# Reading an antibody interface on ribosomal protein eL31

Let's begin with the surface our antibody covers. It runs from a helix across a set of strands and out into a loop, mixing acidic and basic side chains with patches of hydrophobic ones. It belongs to eL31 (rpl31e), a protein of the large ribosomal subunit of Aeropyrum pernix.

Here is the target: MPSEGTWVYVVNLRRVYWGRRTRRAIRAVRMVREFVRRHTKADEVVIDNELNNYIWSRSREKPPARVKIIVSIREEEPEEGGERIRKAVVRLAGRKLRPGRYKG

And here is our starting binder, an antibody Fv: VH: QVQLQQSGPRLVRPSQTLSLTCAISGDSVSSDSAAWSWIRQSPSRGLEWLGRTYYRSDWYNDYAVSVKSRITVNPDTSRNQFTLQLNSVTPEDTALYYCARHDYDSFGYYFDYWGQGTLVTVSS VL: QSALTQPASVSGSPGQSITISCTGTSSDVGGWDYVSWYQQHPDKAPKVLLYEVSNRPSGVSSRFSGSKSGNTASLTISGLQAEDQADYHCSSYTYDSTWVFGGGTKLTVL

The predicted pose of the binder on its target:
Amino acid sequence: MPSEGTWVYVVNLRRVYWGRRTRRAIRAVRMVREFVRRHTKADEVVIDNELNNYIWSRSREKPPARVKIIVSIREEEPEEGGERIRKAVVRLAGRKLRPGRYKG
Amino acid sequence: QVQLQQSGPRLVRPSQTLSLTCAISGDSVSSDSAAWSWIRQSPSRGLEWLGRTYYRSDWYNDYAVSVKSRITVNPDTSRNQFTLQLNSVTPEDTALYYCARHDYDSFGYYFDYWGQGTLVTVSS
Amino acid sequence: QSALTQPASVSGSPGQSITISCTGTSSDVGGWDYVSWYQQHPDKAPKVLLYEVSNRPSGVSSRFSGSKSGNTASLTISGLQAEDQADYHCSSYTYDSTWVFGGGTKLTVL
Repeated sequence: MPSEGTWVYVVNLRRVYWGRRTRRAIRAVRMVREFVRRHTKADEVVIDNELNNYIWSRSREKPPARVKIIVSIREEEPEEGGERIRKAVVRLAGRKLRPGRYKG
Repeated sequence: QVQLQQSGPRLVRPSQTLSLTCAISGDSVSSDSAAWSWIRQSPSRGLEWLGRTYYRSDWYNDYAVSVKSRITVNPDTSRNQFTLQLNSVTPEDTALYYCARHDYDSFGYYFDYWGQGTLVTVSS
Repeated sequence: QSALTQPASVSGSPGQSITISCTGTSSDVGGWDYVSWYQQHPDKAPKVLLYEVSNRPSGVSSRFSGSKSGNTASLTISGLQAEDQADYHCSSYTYDSTWVFGGGTKLTVL
């Protein structure tokens, strides 16, 4: 992802079930964050509360196997100068949205 | 055709609890594609979002920092409504209170239906 | 004090174009594309004009348009009509999973 914009992804979370049961939801949130960093090159990833709540909704041991997310990418300039940062903000996607790039 | 009908007292004394109700028709308070908010309006602060309740496999809330210590928003699935409870009110809580819905199925994420408004005065 | 800054009032003549600004921060207007505009006539609830910065719901005139640059969003009304005289509010979703609104702008059609 070279620029600012908005994207819809489906993230496969099934791998969290290979590890300890009590940490599956924590690992699922980490997988979403890492997926977003890898695909967007974001320096900072902000996870919306609704998405976090959805991942935890059944229990910490039973996160969903797949999650559809909306990722918005912005570049920000620090107040005191320095390098611009690339920030990704992530929320739960509605069921009607198709994966892909949306103009922004 | 979603409609939101508000009810509740219009006068509340300082230090008491403000309670309002929003009845829903044309949708379900437990819809997993909607969320239910309270928003108030005053001449000095304009519109101010207070909080919401929503169902995503369980019930959750988000609240504005300014009122987080005093606010509760609860669903009532048997009556298909949701309520606002604001504790320890002061005259600065005097405002026109709205309930509103926003839809999670749209990309836009905006308040598409509003109640009629309830003017609540906090006074001795 | 509102979280987003709007001019308190604007005015224009019929047929003219006017623009209302809405300035926030990098954690709201600049952080998300969930900026919406609402029109409010006296004694009525707000009604959405634009969502996601520039999209119009069904039934909203193409005279209403929106844009965003950095931390500032703009609503433009072209072909100003008497019925456009109302209050206009912007809103934005925030990084804290909350909503914030502007203080509102009173539009007078001269």

Every structure and binding outcome we discuss is computed, not measured. Binder residues carry H: or L: for the heavy or light chain, and target residues have no prefix. Numbering runs sequentially along each chain, with no antibody scheme.

At the outset, CDR-H2 meets the helix at E50 and N53, while H:F107 rests against T6, I70, L97 and Y102. Three aromatics, H:Y109, L:W32 and L:Y34, gather around R91. Each variant is built on the best design so far and judged against it.

## CDR-L1 and the target's R74

Following H:S106->Y/L:D33->N, the binder is predicted to bind about as strongly as before. L:D33 forms a salt bridge with R74, and the neutral asparagine still hydrogen-bonds to that arginine and lies against it, which may compensate. The new tyrosine only grazes R91 and L97. We keep the starting design.

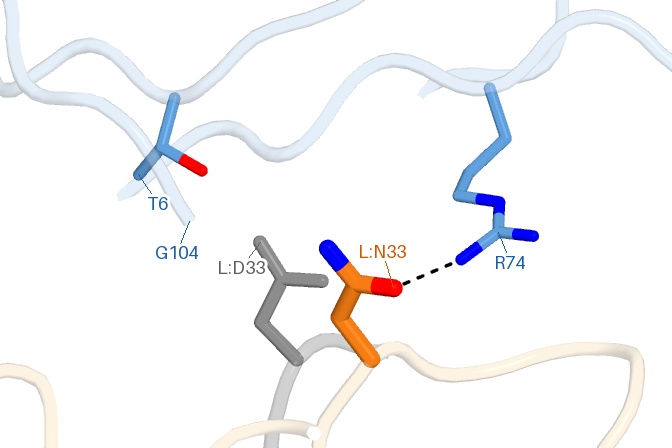
L:D33->N near T6, R74 and G104, with the old side chain in gray, the new one in orange and target residues in blue. In every panel, a dashed line is a polar contact in that particular model; the text goes by what most predictions agree on, which may be fewer bonds.

Next is the binder carrying L:G31->S/L:D33->N, which roughly matches the starting design in predicted binding. The serine, like the glycine, merely brushes the target, and the salt bridge to R74 again becomes a hydrogen bond. A polar partner for R74 may be enough. Neither mutation is kept.

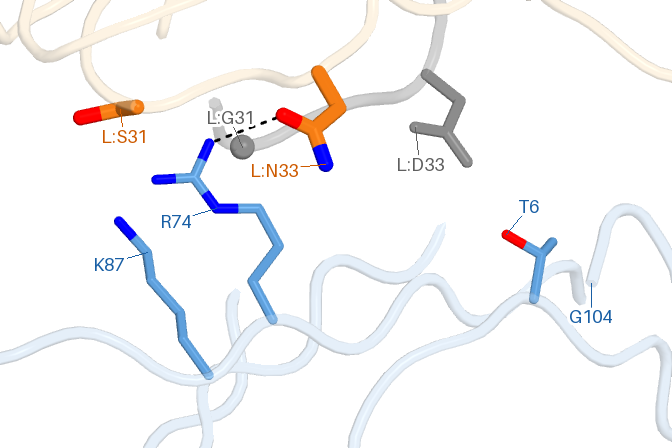
L:G31->S/L:D33->N, with T6, R74, K87 and G104.

## Around the acidic residues E50 and D48

The modelled interaction of the H:R56->N/L:W32->L variant loses strength against the starting design. H:R56 makes a salt bridge with E50, and L:W32 lies across V89 and R91. The variant cannot be placed reliably on the target, so its contacts are unknown. Losing the charge, the broad ring or both could be responsible, and we set it aside.

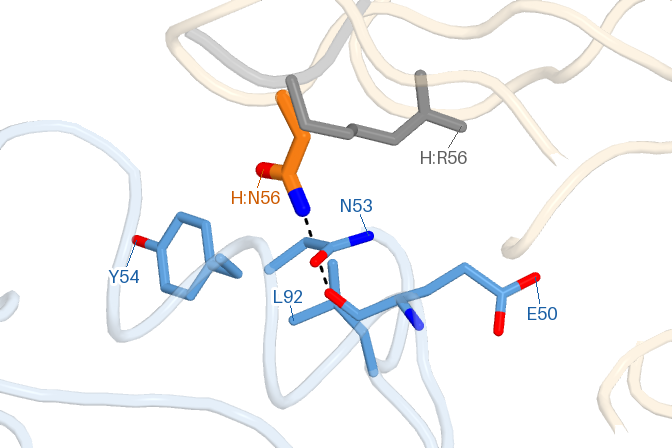
H:R56->N, with E50, N53, Y54 and L92.

With L:Y93->N/L:Y95->Q, the binder is expected to bind more weakly. L:Y93 touches and hydrogen-bonds to D48, while L:Y95 covers V46, K87 and V89 and hydrogen-bonds to E76. Again there is no trustworthy pose to inspect, but the smaller amides plausibly lack the reach and surface of the rings. Both tyrosines stay.

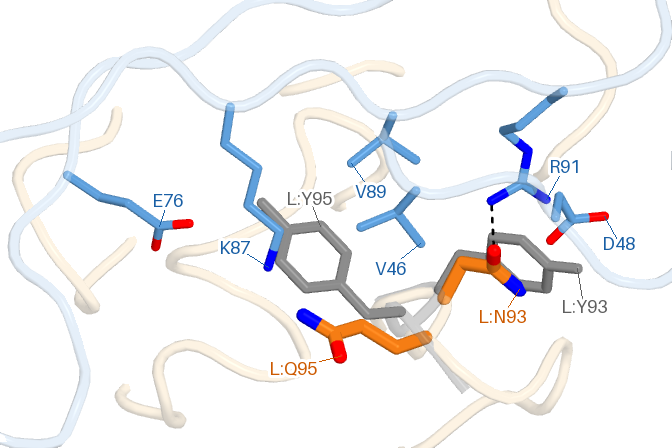
L:Y93->N/L:Y95->Q, with V46, D48, E76, K87, V89 and R91.

## CDR-H3, CDR-L2 and the strands

Now take the binder carrying H:S106->E/L:S36->T, which outperforms the starting design in predicted binding. Where H:S106 hardly reaches R91, the glutamate hydrogen-bonds to it through its own backbone, so this is no salt bridge. L:T36, like the serine before it, makes no stable target contact, and H:F107 loses T6. A shift in loop shape is possible, but we cannot divide the credit. This becomes the best design so far.

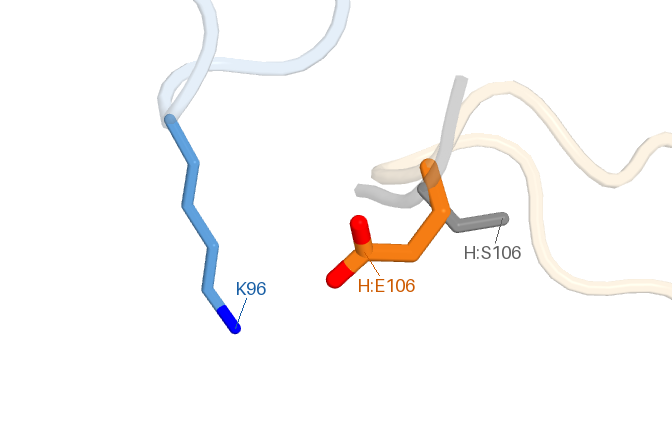
H:S106->E, with the target's K96.

The computed interaction of the H:D105->N/H:E106->P variant keeps about the same strength. H:D105 only skims G94 and R95, whereas the asparagine takes over the backbone bond to R91. Proline settles against I70, L97 and Y102, but H:F107 gives up I70 and L97. The neighbours seem to be trading contacts, and we adopt neither mutation.

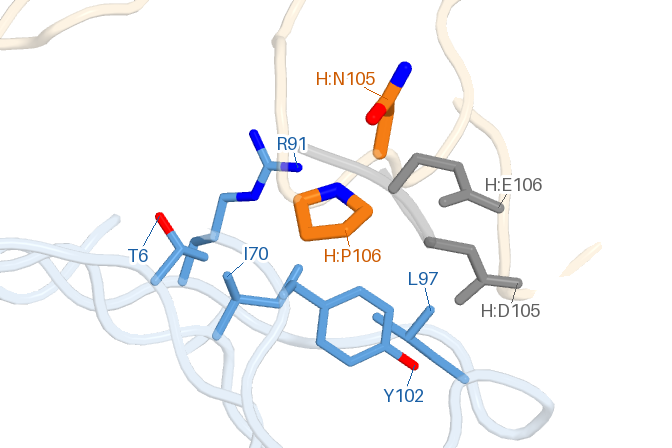
H:D105->N/H:E106->P, with T6, I70, R91, L97 and Y102, and the old binder overlaid on the new pose.

Following H:E106->S/L:E52->Y, the binder is predicted to bind more strongly. The restored serine gives up the backbone bond to R91. L:E52 has a salt bridge with K103; the tyrosine instead lies against K103 and T6 and hydrogen-bonds to T6 and S72. A ring tipped with a hydroxyl can suit both lysine's hydrocarbon stem and small polar neighbours. Elsewhere, H:Y104 gains a backbone bond with G94, and H:R56 loses its salt bridge. We carry this pair forward, along with L:T36.

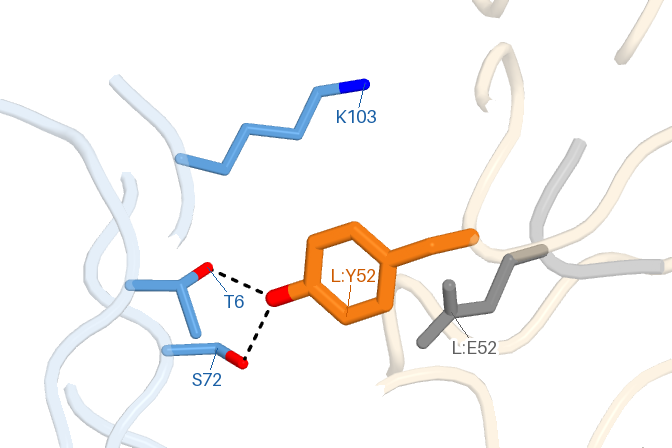
L:E52->Y, with T6, S72 and K103.

Consider the binder carrying H:S106->L alone, which about equals the best design so far in modelled binding. Leucine reaches T6, I70, L97 and Y102, where serine makes little contact. But H:Y104 swaps its bond with G94 for one with R91, and H:D105 lets go of K96, so gains and losses may cancel. The serine stays.

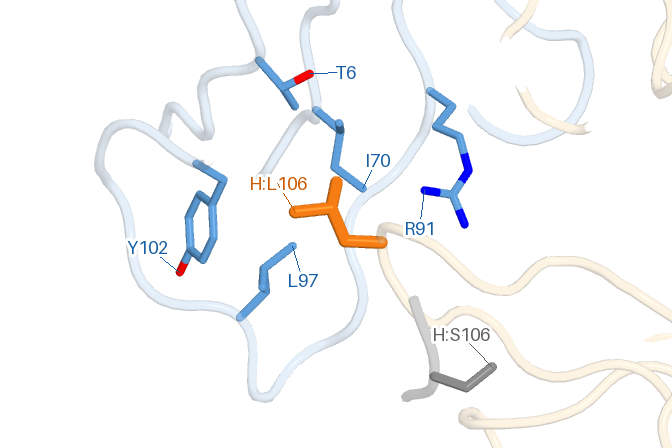
H:S106->L, with T6, I70, R91, L97 and Y102, and the old binder overlaid on the new pose.

## The helix edge and the light-chain loops

The predicted interaction of the H:D58->K/H:H102->Q/L:D96->S variant holds roughly level. Either side chain at H:58 just brushes S57, neither at H:102 has a lasting target contact, and L:96 loses only a faint touch on N49. Such marginal positions may simply tolerate change. We keep none of these mutations.

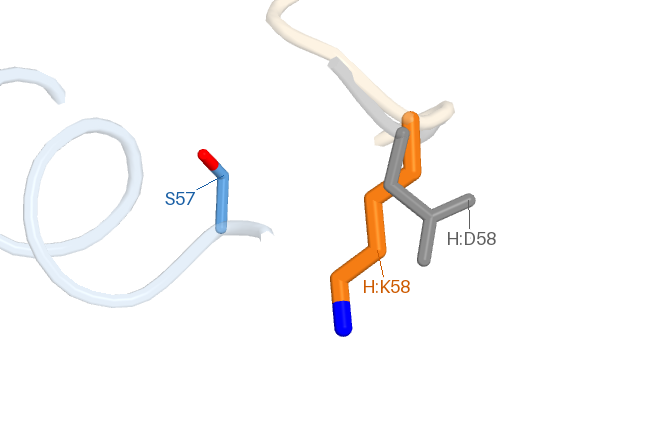
H:D58->K, with the target's S57.

After H:R56->Y/H:D58->K/L:D96->S, the binder is expected to bind about as well as before. In the best design so far, H:R56 leans on Y54 and L92. Tyrosine preserves that, adds R95 and hydrogen-bonds to the backbone of A93. H:K58 now bonds to the backbone of S57, while L:S96 stays marginal. Losses elsewhere, including the bond from H:Y60 to N53, may offset these gains, and our design is unchanged.

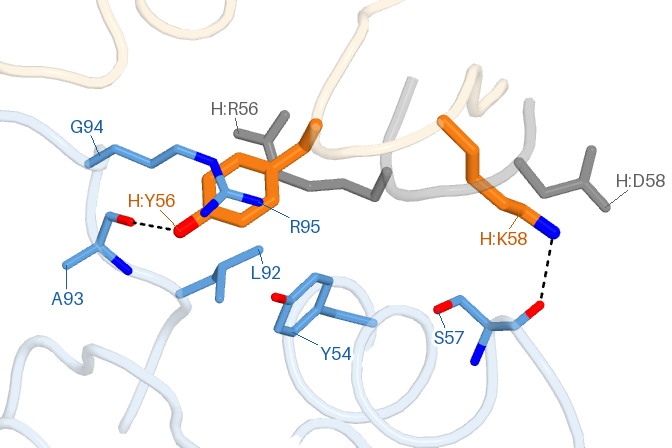
H:R56->Y/H:D58->K, with Y54, S57, L92, A93, G94 and R95.

Then comes the binder carrying H:D58->K/L:Y34->F/L:D96->S, which underperforms the best design so far in predicted binding. Phenylalanine still rests on R91 but lacks the hydroxyl for tyrosine's hydrogen bond. The other two positions scarcely meet the target, so the hydroxyl is a reasonable suspect, though it is not tested alone. L:W32 also loses D48, and L:Y52 its bond to S72. We leave this variant behind.

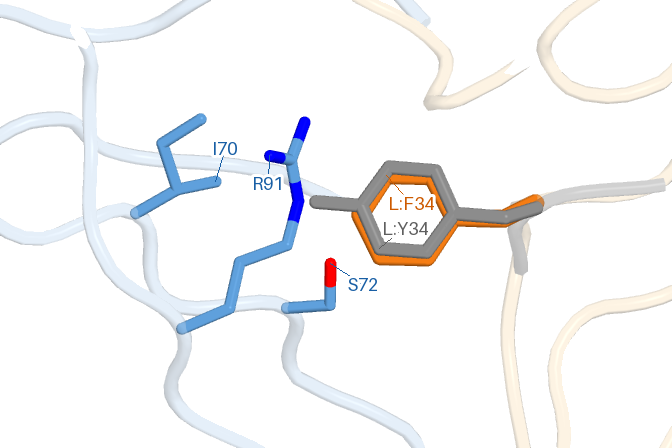
L:Y34->F, with I70, S72 and R91.

The modelled interaction of the H:D58->K/L:S26->K/L:D96->S variant loses strength. L:26 exchanges a glancing contact with E79 for one with E77, H:K58 settles against S57, and L:S96 hardly touches N49. These contacts don't explain the result. The same L:W32 and L:Y52 contacts disappear again, which cautions us against blaming the previous result on the hydroxyl alone. Nothing is carried forward.

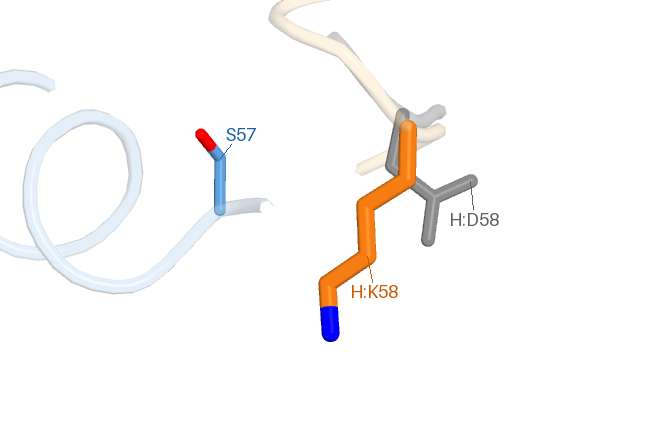
H:D58->K, drawn with S57 of the target.

Following H:S57->E/H:D58->K/H:Y109->W/L:R56->K/L:D96->S, the binder is predicted to bind more strongly. H:S57 only skirts the end of the helix, whereas the longer, acidic glutamate lies against the target's S57 and R58 and forms a salt bridge with R58. H:W109 stays on R91 but drops tyrosine's hydrogen bond to E50, and H:R56 replaces H:R52 as the salt-bridge partner of E50. The other three mutations make little or no contact. The new charge pair and the larger ring are plausible contributors, but neither is isolated. All five go forward.

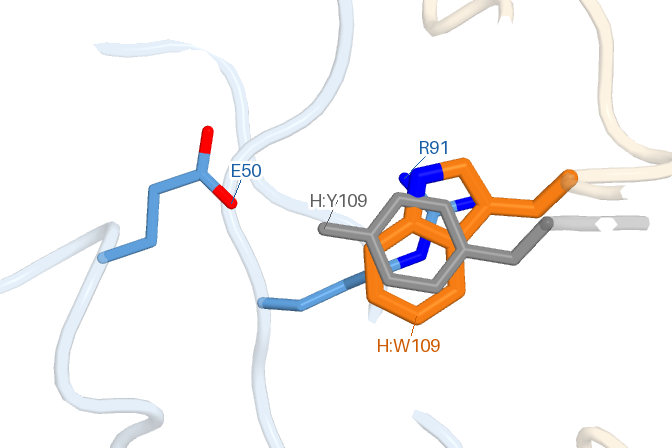
H:Y109->W, with E50 and R91.

## The patch at T6, S72 and K103

Now we have the binder carrying L:Y52->S, which falls short of the best design so far in computed binding. Tyrosine engages T6, S72 and K103, while serine holds on to none of them. Some heavy-chain contacts shift too, but this single mutation suggests that the hydroxyl needs the ring's reach and packing surface. We keep the tyrosine.

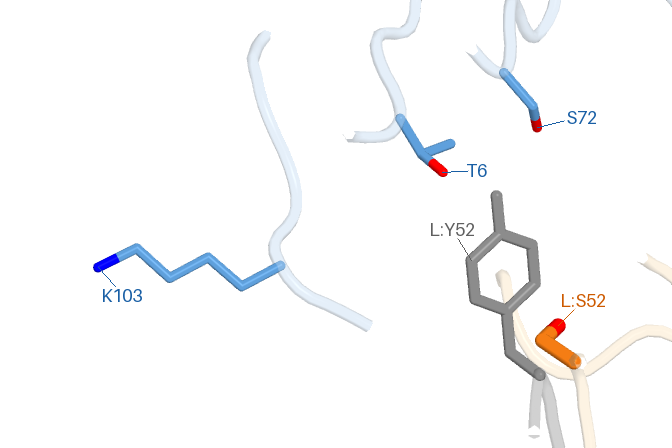
L:Y52->S, with T6, S72 and K103.

## The whole interface

The best design overall carries H:S57->E/H:D58->K/H:Y109->W/L:S36->T/L:E52->Y/L:R56->K/L:D96->S. It is predicted to bind far better than the start, and its interface is modelled with moderate confidence.

Here is its sequence: VH: QVQLQQSGPRLVRPSQTLSLTCAISGDSVSSDSAAWSWIRQSPSRGLEWLGRTYYREKWYNDYAVSVKSRITVNPDTSRNQFTLQLNSVTPEDTALYYCARHDYDSFGWYFDYWGQGTLVTVSS VL: QSALTQPASVSGSPGQSITISCTGTSSDVGGWDYVTWYQQHPDKAPKVLLYYVSNKPSGVSSRFSGSKSGNTASLTISGLQAEDQADYHCSSYTYSSTWVFGGGTKLTVL

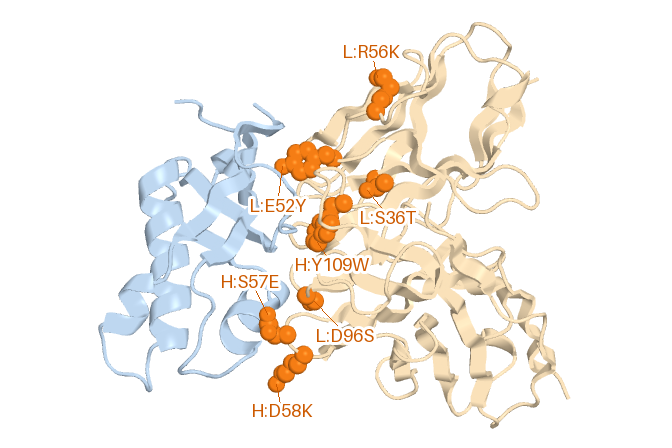
The final complex, with the target in pale blue, the binder in pale orange and side chains that differ from the start as orange spheres.

So what does this target want? The predictions favor aromatics over the strands: tyrosine at L:52 for T6, S72 and K103, and L:W32, L:Y34 and H:W109 around R91. H:F107 covers I70 and Y102, while L:Y93 and L:Y95 meet D48, V46 and K87. The evidence is most direct for L:Y52, since the others change only in combination or not at all.

Around those rings, the favored design pairs opposite charges: H:E57 with R58, H:D32 with R95, H:R56 with E50, and L:D33 with R74. There seems to be room for tyrosine at H:56 and asparagine at L:33, and extra hydrophobic bulk at H:106 brings no predicted gain. What the predictions discourage is shrinking the contacting light-chain aromatics and, more tentatively, removing the hydroxyl of L:Y34 or placing lysine at L:26.